# Editing a nanobody against a bacterial SRPBCC family protein

The target is a bacterial SRPBCC family protein: MKPIEVGPVKVEIAAPPGLIFQMLAAIGQGSQKDDERVEVLEERDGEAICDFWTRVPLPAGQGRLVRTRERVRVSPPNRIDYEHLDGPVRGLRETISVGAGSADTSVVTYTGTYDPHGIVDQLRARLLARPLIRSVMRAHFADLRDRAEARAGRSRVFAVDETTN

The starting nanobody, numbered sequentially like the target, is: QVQLQESGGGLVQAGGSLRLSCAASGTLTIFGLTGWYRQAPGKEREFVATISYFGVTIYADSVKGRFTISRDNAKNTVYLQMNSLKPEDTAVYYCAVSFFWDPGTLYWGQGTQVTVSS

Co-folded model of the target and the binder:
Amino acid sequence: MKPIEVGPVKVEIAAPPGLIFQMLAAIGQGSQKDDERVEVLEERDGEAICDFWTRVPLPAGQGRLVRTRERVRVSPPNRIDYEHLDGPVRGLRETISVGAGSADTSVVTYTGTYDPHGIVDQLRARLLARPLIRSVMRAHFADLRDRAEARAGRSRVFAVDETTN
Amino acid sequence: QVQLQESGGGLVQAGGSLRLSCAASGTLTIFGLTGWYRQAPGKEREFVATISYFGVTIYADSVKGRFTISRDNAKNTVYLQMNSLKPEDTAVYYCAVSFFWDPGTLYWGQGTQVTVSS
């Protein structure tokens, strides 16, 4: 069965890569809006097992809150890897990376690979899961961009690595 | 809680056409992938065509160019237009839906018979 590429999804952010990476690596300290949350189950040396509750949108109504259990590996200065241990896309492996953009910007890139478990799962993943995941990632990246640029607009953020928050 | 009801099957001469309908009692949302499968006597049930909420379609090679799947959101219905029918298309045709949160599971209708005579 051929793997399904879920990404790429990219956002360009007018903020230093260190600030962006700190914000991404702060597991469980993101926005608490929209009933989304993260529960850290285990944590050691840059690796965590977390439950994520993510709202997957519907065009004509409320979205559905979907739980995933994921192993998260943080690799400073620029990479976070996720492996889905339980949930509707168990076995999905994802990477978020931070790199240089055009002048004075950074680019955050999401990639993901899913190995489907048979033809029905392949159709589900290609036609449902991939577009849903991409939609969720675009929304989360837009929120990340807004928050990171607000911090960077106070200029002190460009000069400070926020390892303590 | 989705219920699926197929209709439109029947007897047709080779080269003819039929249109199958799959009416759903539940919402055909972005969480649902609706498609058609068929089972000929003595054979395994096989994939025919599927359509996503976004209108993306996939067809089995054996039906490409002859069958067209479509959807009508207002009627909560998925259609299979079958043209240039051949005797080897004779089968019971089933509508099925797969949901994002229940991977690998299909929720089936009861089926409708299509018979193509030479």

All structures and binding outcomes here are computed predictions, not measurements.

## Step 1: Phe100Leu

With Phe100Leu in the binder's CDR3, predicted binding suffers. The edit trades an aromatic ring for a smaller, branched hydrophobic side chain. Neither version has a reliable modelled pose, so contacts cannot explain the loss. The starting design remains the current lead.

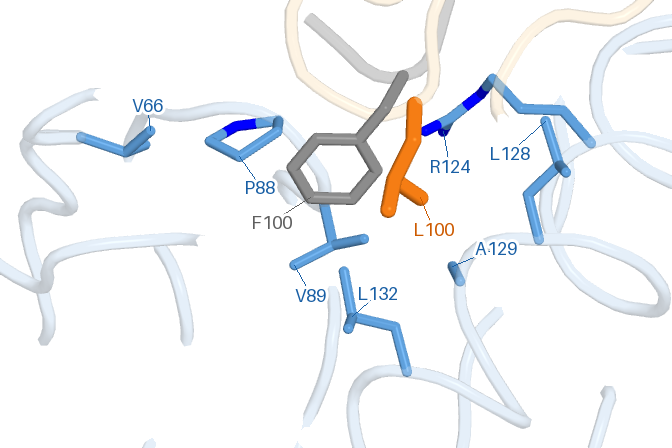
Phe100Leu near target Val66, Pro88, Arg124 and Leu132, with the old side chain gray, the new one orange and target residues blue. Here and below, any dashes link polar atoms that lie close in one sampled model; the text counts only contacts that most of the models share.

## Step 2: Trp101Arg

Trp101Arg, also in CDR3, yields a binder predicted to grip the target less firmly than the current lead. A broad ring system gives way to a flexible, positively charged side chain. The binder's placement stays uncertain, and the edit is dropped.

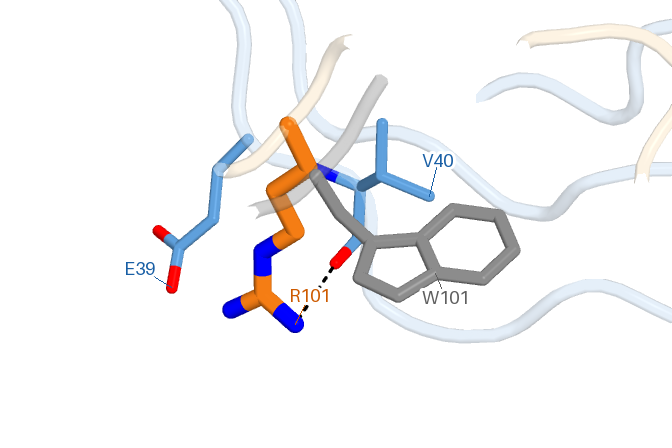
Trp101Arg with target Glu39 and Val40, the old binder overlaid on the new pose.

## Step 3: Ser52Arg

Ser52Arg in CDR2 weakens predicted affinity for the target. Arginine adds length and charge where there was a small hydroxyl group, but without a dependable pose, neither can be blamed. Ser52 stays.

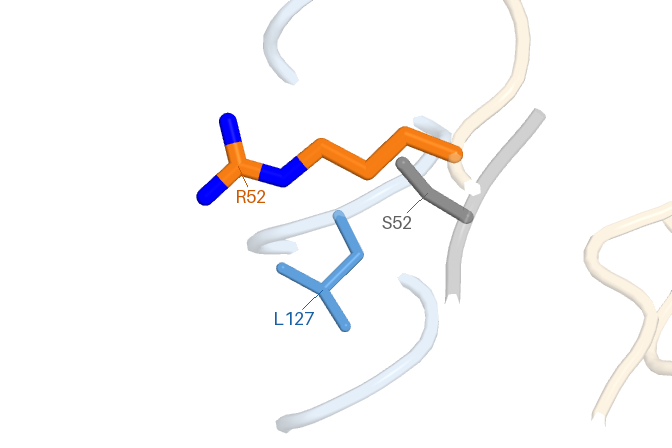
Ser52Arg with target Leu127.

## Step 4: Leu33Tyr and Phe100Thr

In the variant with Leu33Tyr in CDR1 and Phe100Thr in CDR3, predicted recognition is poorer than in the current lead. One position gains an aromatic ring while the other loses one. The pose is still unresolved and the two effects cannot be separated. Neither edit is kept.

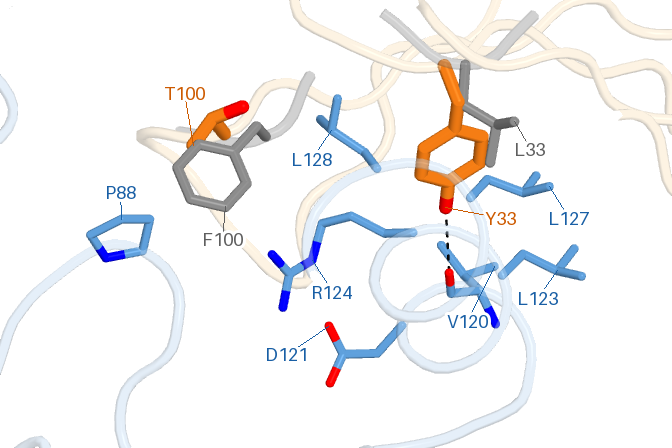
Leu33Tyr and Phe100Thr among target Pro88, Leu123, Arg124, Leu127 and Leu128.

## Step 5: Phe100Gly

With Phe100Gly, predicted binding suffers. Glycine removes the side chain and allows the CDR3 backbone more freedom. There is again no trustworthy pose, though the repeated losses suggest that phenylalanine is useful here. The current lead is unchanged.

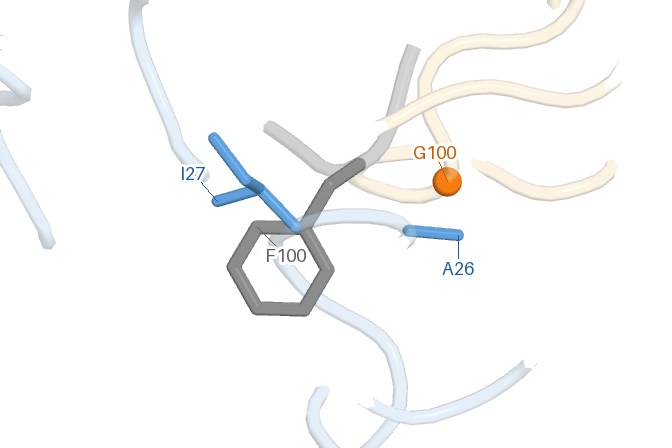
Phe100Gly with target Ala26 and Ile27, the old binder overlaid on the new pose.

## Step 6: Val56Asp and Phe99Tyr

Val56Asp in CDR2 and Phe99Tyr in CDR3 yield a binder predicted to grip the target far more firmly. Where the starting design had no settled placement, this variant has one. Binder Asp56 grazes target Leu127, and binder Tyr99 brushes target Arg124 and Leu128, all in a helical stretch.

Both edits add polarity, but such light contacts do not explain so large a gain, and neither edit can be credited alone. The pair becomes part of the current lead.

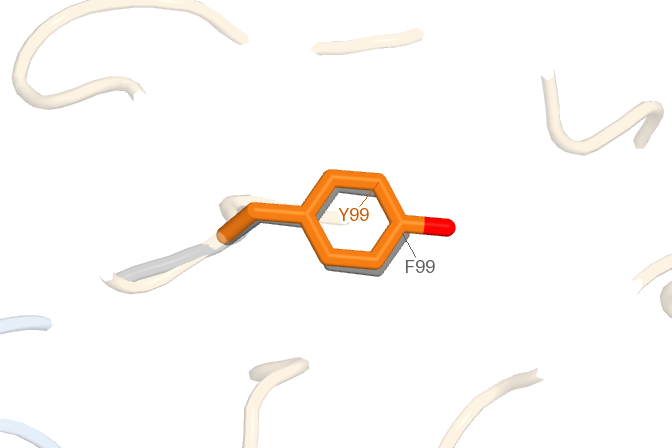
Phe99Tyr, with no target residue near enough to be drawn.

## Step 7: Phe31Leu

Phe31Leu in CDR1 weakens predicted affinity. Binder Phe31 rests against target Val56, Leu58, Arg64 and Leu132, spanning strand, loop and helix. Leucine keeps the contacts with the two target leucines but loses the strand residues Val56 and Arg64. The ring's greater reach probably lets it cover the whole patch, and Phe31 is retained.

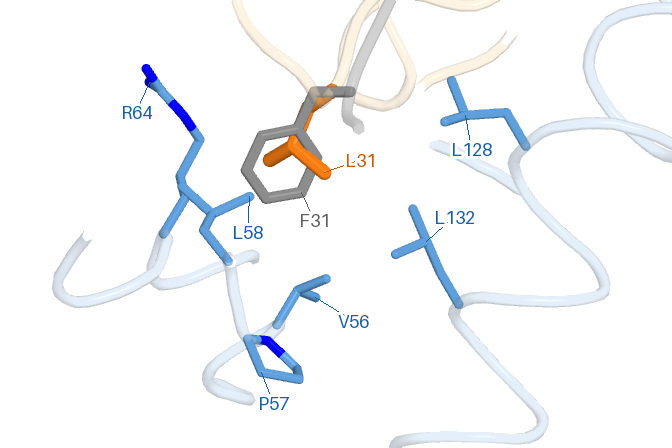
Phe31Leu beside target Val56, Leu58, Arg64 and Leu132.

## Step 8: Phe100Val

In the Phe100Val variant, predicted recognition is far poorer than in the current lead. Binder Phe100 nestles against target Val66, Pro88, Ala129 and Leu132, with a backbone hydrogen bond to target Arg124. With valine, the binder no longer has a reliable pose.

Valine is hydrophobic but short, so this site appears to need the size and shape of the ring, which would also fit the earlier losses with leucine and glycine. Phe100 stays.

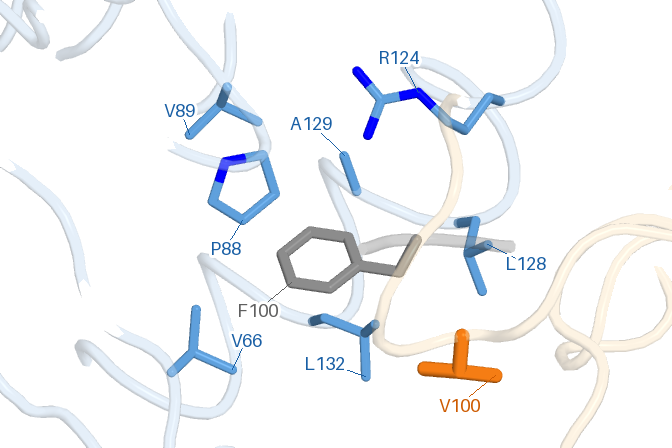
Phe100Val overlaid on the earlier design's pose, among target Val66, Pro88, Arg124, Ala129 and Leu132.

## Step 9: Ser52Asn

With Ser52Asn, predicted binding improves greatly. Binder Ser52 makes only glancing contact with target Leu127. Asparagine packs against that residue and forms a hydrogen bond to its backbone.

The amide seems just long enough to reach a partner that serine misses. Arginine's result in step 3, although from a design with an uncertain pose, suggests that length alone is not enough. Asn52 joins the current lead.

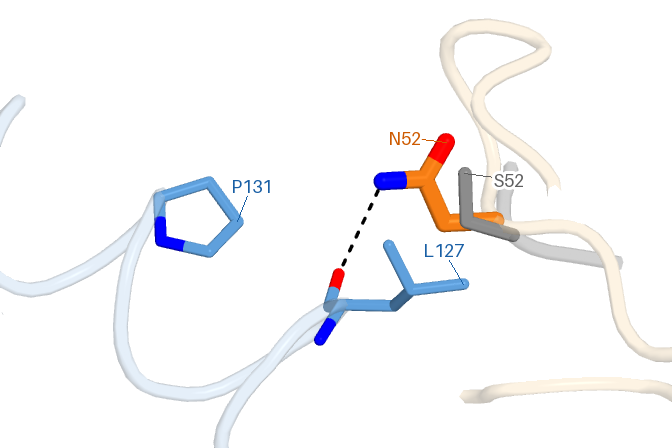
Ser52Asn beside target Leu127 and Pro131.

## Step 10: Tyr99Phe

Tyr99Phe yields a binder predicted to grip about as firmly as the current lead. Either ring only skims target Arg124 and Leu128, so the hydroxyl appears to add little. This hints that Val56Asp mattered more in step 6, though Asn52 is now present and Asp56 has not been tested alone. The lead keeps Tyr99.

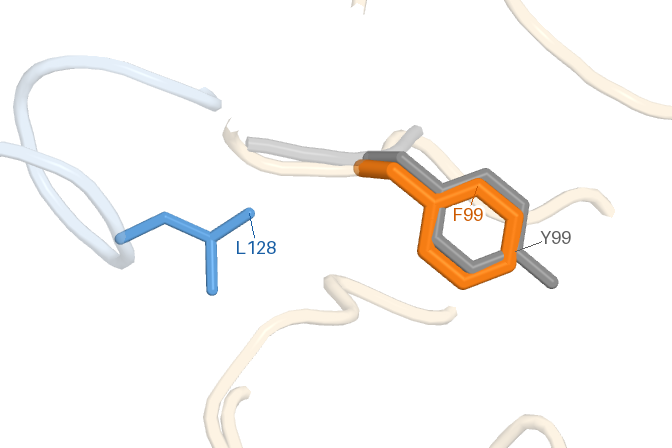
Tyr99Phe near target Leu128.

## Step 11: Thr29Ser and Phe100Arg

Thr29Ser in CDR1, together with Phe100Arg, sharply weakens predicted affinity. Binder Thr29 has no consistent target contact, whereas Phe100 holds its hydrophobic site and its backbone hydrogen bond to target Arg124. The variant loses the well-defined pose.

A positive charge would plausibly fit badly in a nonpolar site near target arginines, but the pairing leaves the cause unproven. Both edits are discarded.

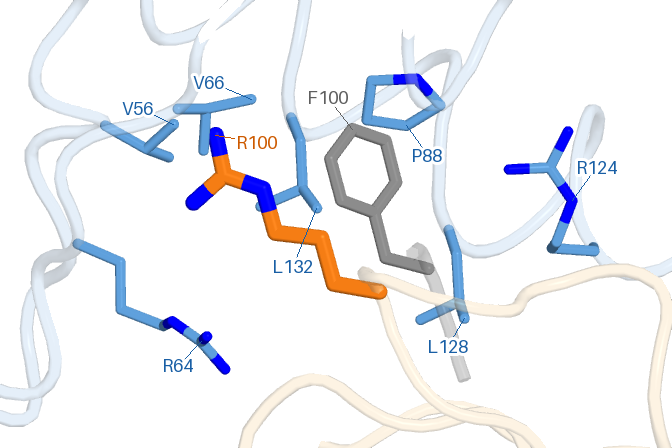
Phe100Arg overlaid on the earlier design's pose, near target Arg64, Val66, Pro88, Arg124 and Leu132.

## Step 12: Tyr99His and Leu106Ile

In the variant with Tyr99His and Leu106Ile, both in CDR3, predicted recognition is poorer than in the current lead. The smaller, more polar His99 still brushes target Arg124 but no longer touches Leu128. Binder Ile106 leans on target Val120, as leucine did.

Elsewhere, binder Tyr37 gains contact with target Val120, and binder Thr50 with target Leu123, so added contacts need not mean a better design. The loss cannot be assigned to either edit, and neither is kept.

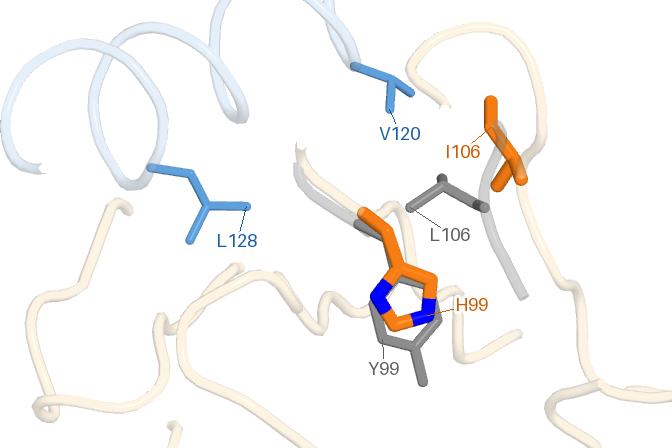
Tyr99His and Leu106Ile with target Val120 and Leu128.

## Step 13: Trp101Asp

With Trp101Asp, predicted binding is essentially unaffected. Binder Trp101 lies against target Arg64, and aspartate replaces that packing with a salt bridge to the same residue. The two interactions seem to be of similar value. A neighboring positive charge might also explain why arginine fared worse in step 2, though that pose was uncertain. The current lead keeps Trp101.

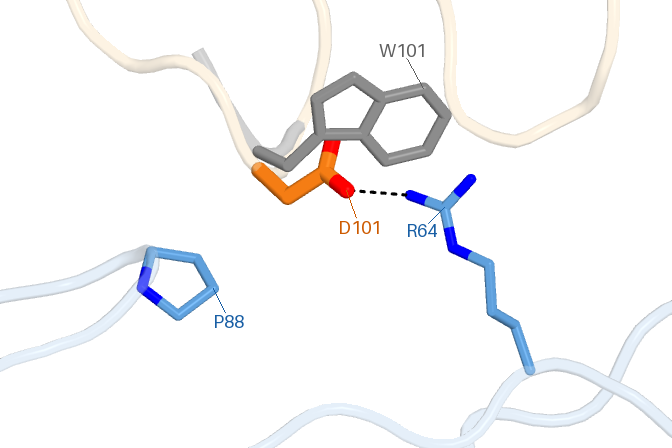
Trp101Asp with target Arg64 and Pro88.

## Step 14: Gly32Thr

Gly32Thr in CDR1 yields a binder predicted to grip the target more firmly. Both glycine and threonine make only marginal contact with target Leu128, so the contacts do not account for the gain. One possibility is that the branched threonine steadies the loop between binder Phe31 and Leu33. Thr32 is carried into the current lead.

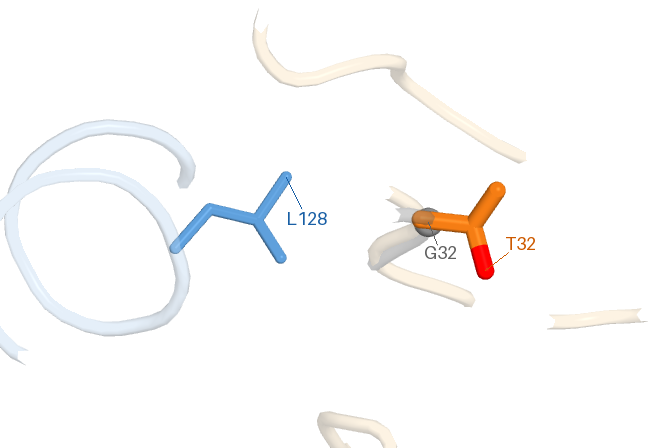
Gly32Thr near target Leu128.

## Step 15: Thr57Asn

Thr57Asn in CDR2 leaves predicted affinity about as it is. Both small polar side chains just graze target Leu127, suggesting a peripheral position where the amide finds no new partner. Thr57 stays.

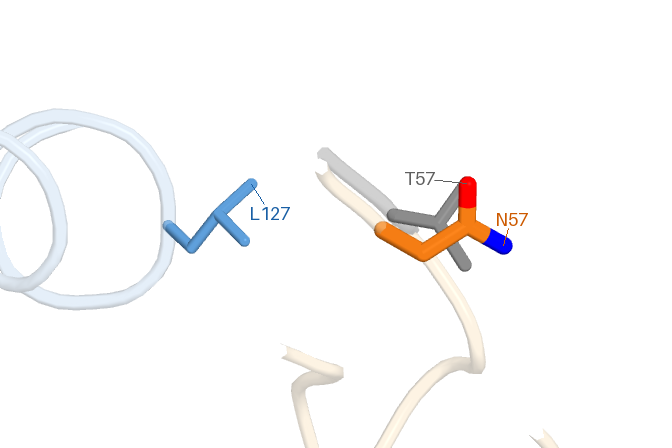
Thr57Asn near target Leu127.

## The resulting design

The best design overall comes from step 14 and carries Gly32Thr, Ser52Asn, Val56Asp and Phe99Tyr. It is predicted to bind far better than the starting nanobody, with a confidently modelled interface.

Its sequence is: QVQLQESGGGLVQAGGSLRLSCAASGTLTIFTLTGWYRQAPGKEREFVATINYFGDTIYADSVKGRFTISRDNAKNTVYLQMNSLKPEDTAVYYCAVSYFWDPGTLYWGQGTQVTVSS

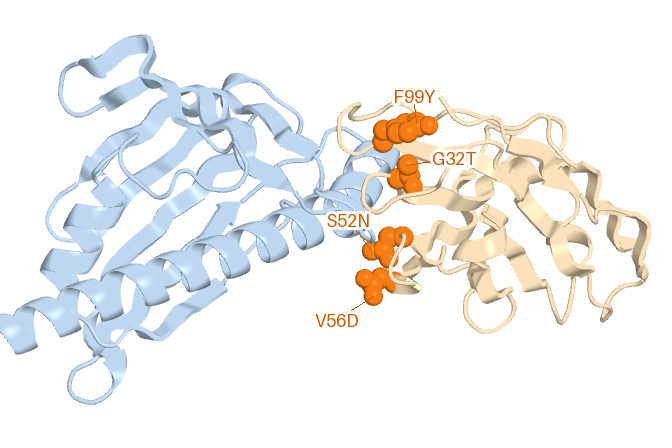
The whole final complex, with the target pale blue, the binder pale orange and side chains that differ from the start as orange spheres.

## What this target wants from a binder

The predictions favor broad hydrophobic coverage of the target's helical stretch from Val120 to Leu132. Binder Leu33 packs against target Leu123, Leu127 and Leu128, and binder Ile58 against target Leu123, Arg126 and Leu127. Binder Phe47 and Thr50 also meet Leu123, while binder Pro103 and Leu106 cover target Arg124 and Val120, respectively. On a neighboring target loop, binder Ile30 meets Leu58 and Pro59, and binder Tyr53 meets Pro59. These roles rest on modelled contacts, as none of these positions was edited alone.

The clearest predicted preferences are for two phenylalanines and an asparagine. Binder Phe31 spans target Val56, Leu58, Arg64 and Leu132. Binder Phe100 sits against target Pro88, Ala129 and Leu132, and its backbone bonds to Arg124. Binder Asn52 supplies a compact amide that hydrogen-bonds to the backbone of target Leu127.

The predictions also favor threonine over glycine at binder position 32 and support keeping Asp56, although contacts explain neither well and Asp56 was introduced as part of a pair. They tolerate phenylalanine or tyrosine at 99, threonine or asparagine at 57, and tryptophan or aspartate at 101, facing target Arg64. They disfavor shrinking Phe31, replacing Phe100 with a smaller or charged residue, and placing arginine at binder position 52 or 101.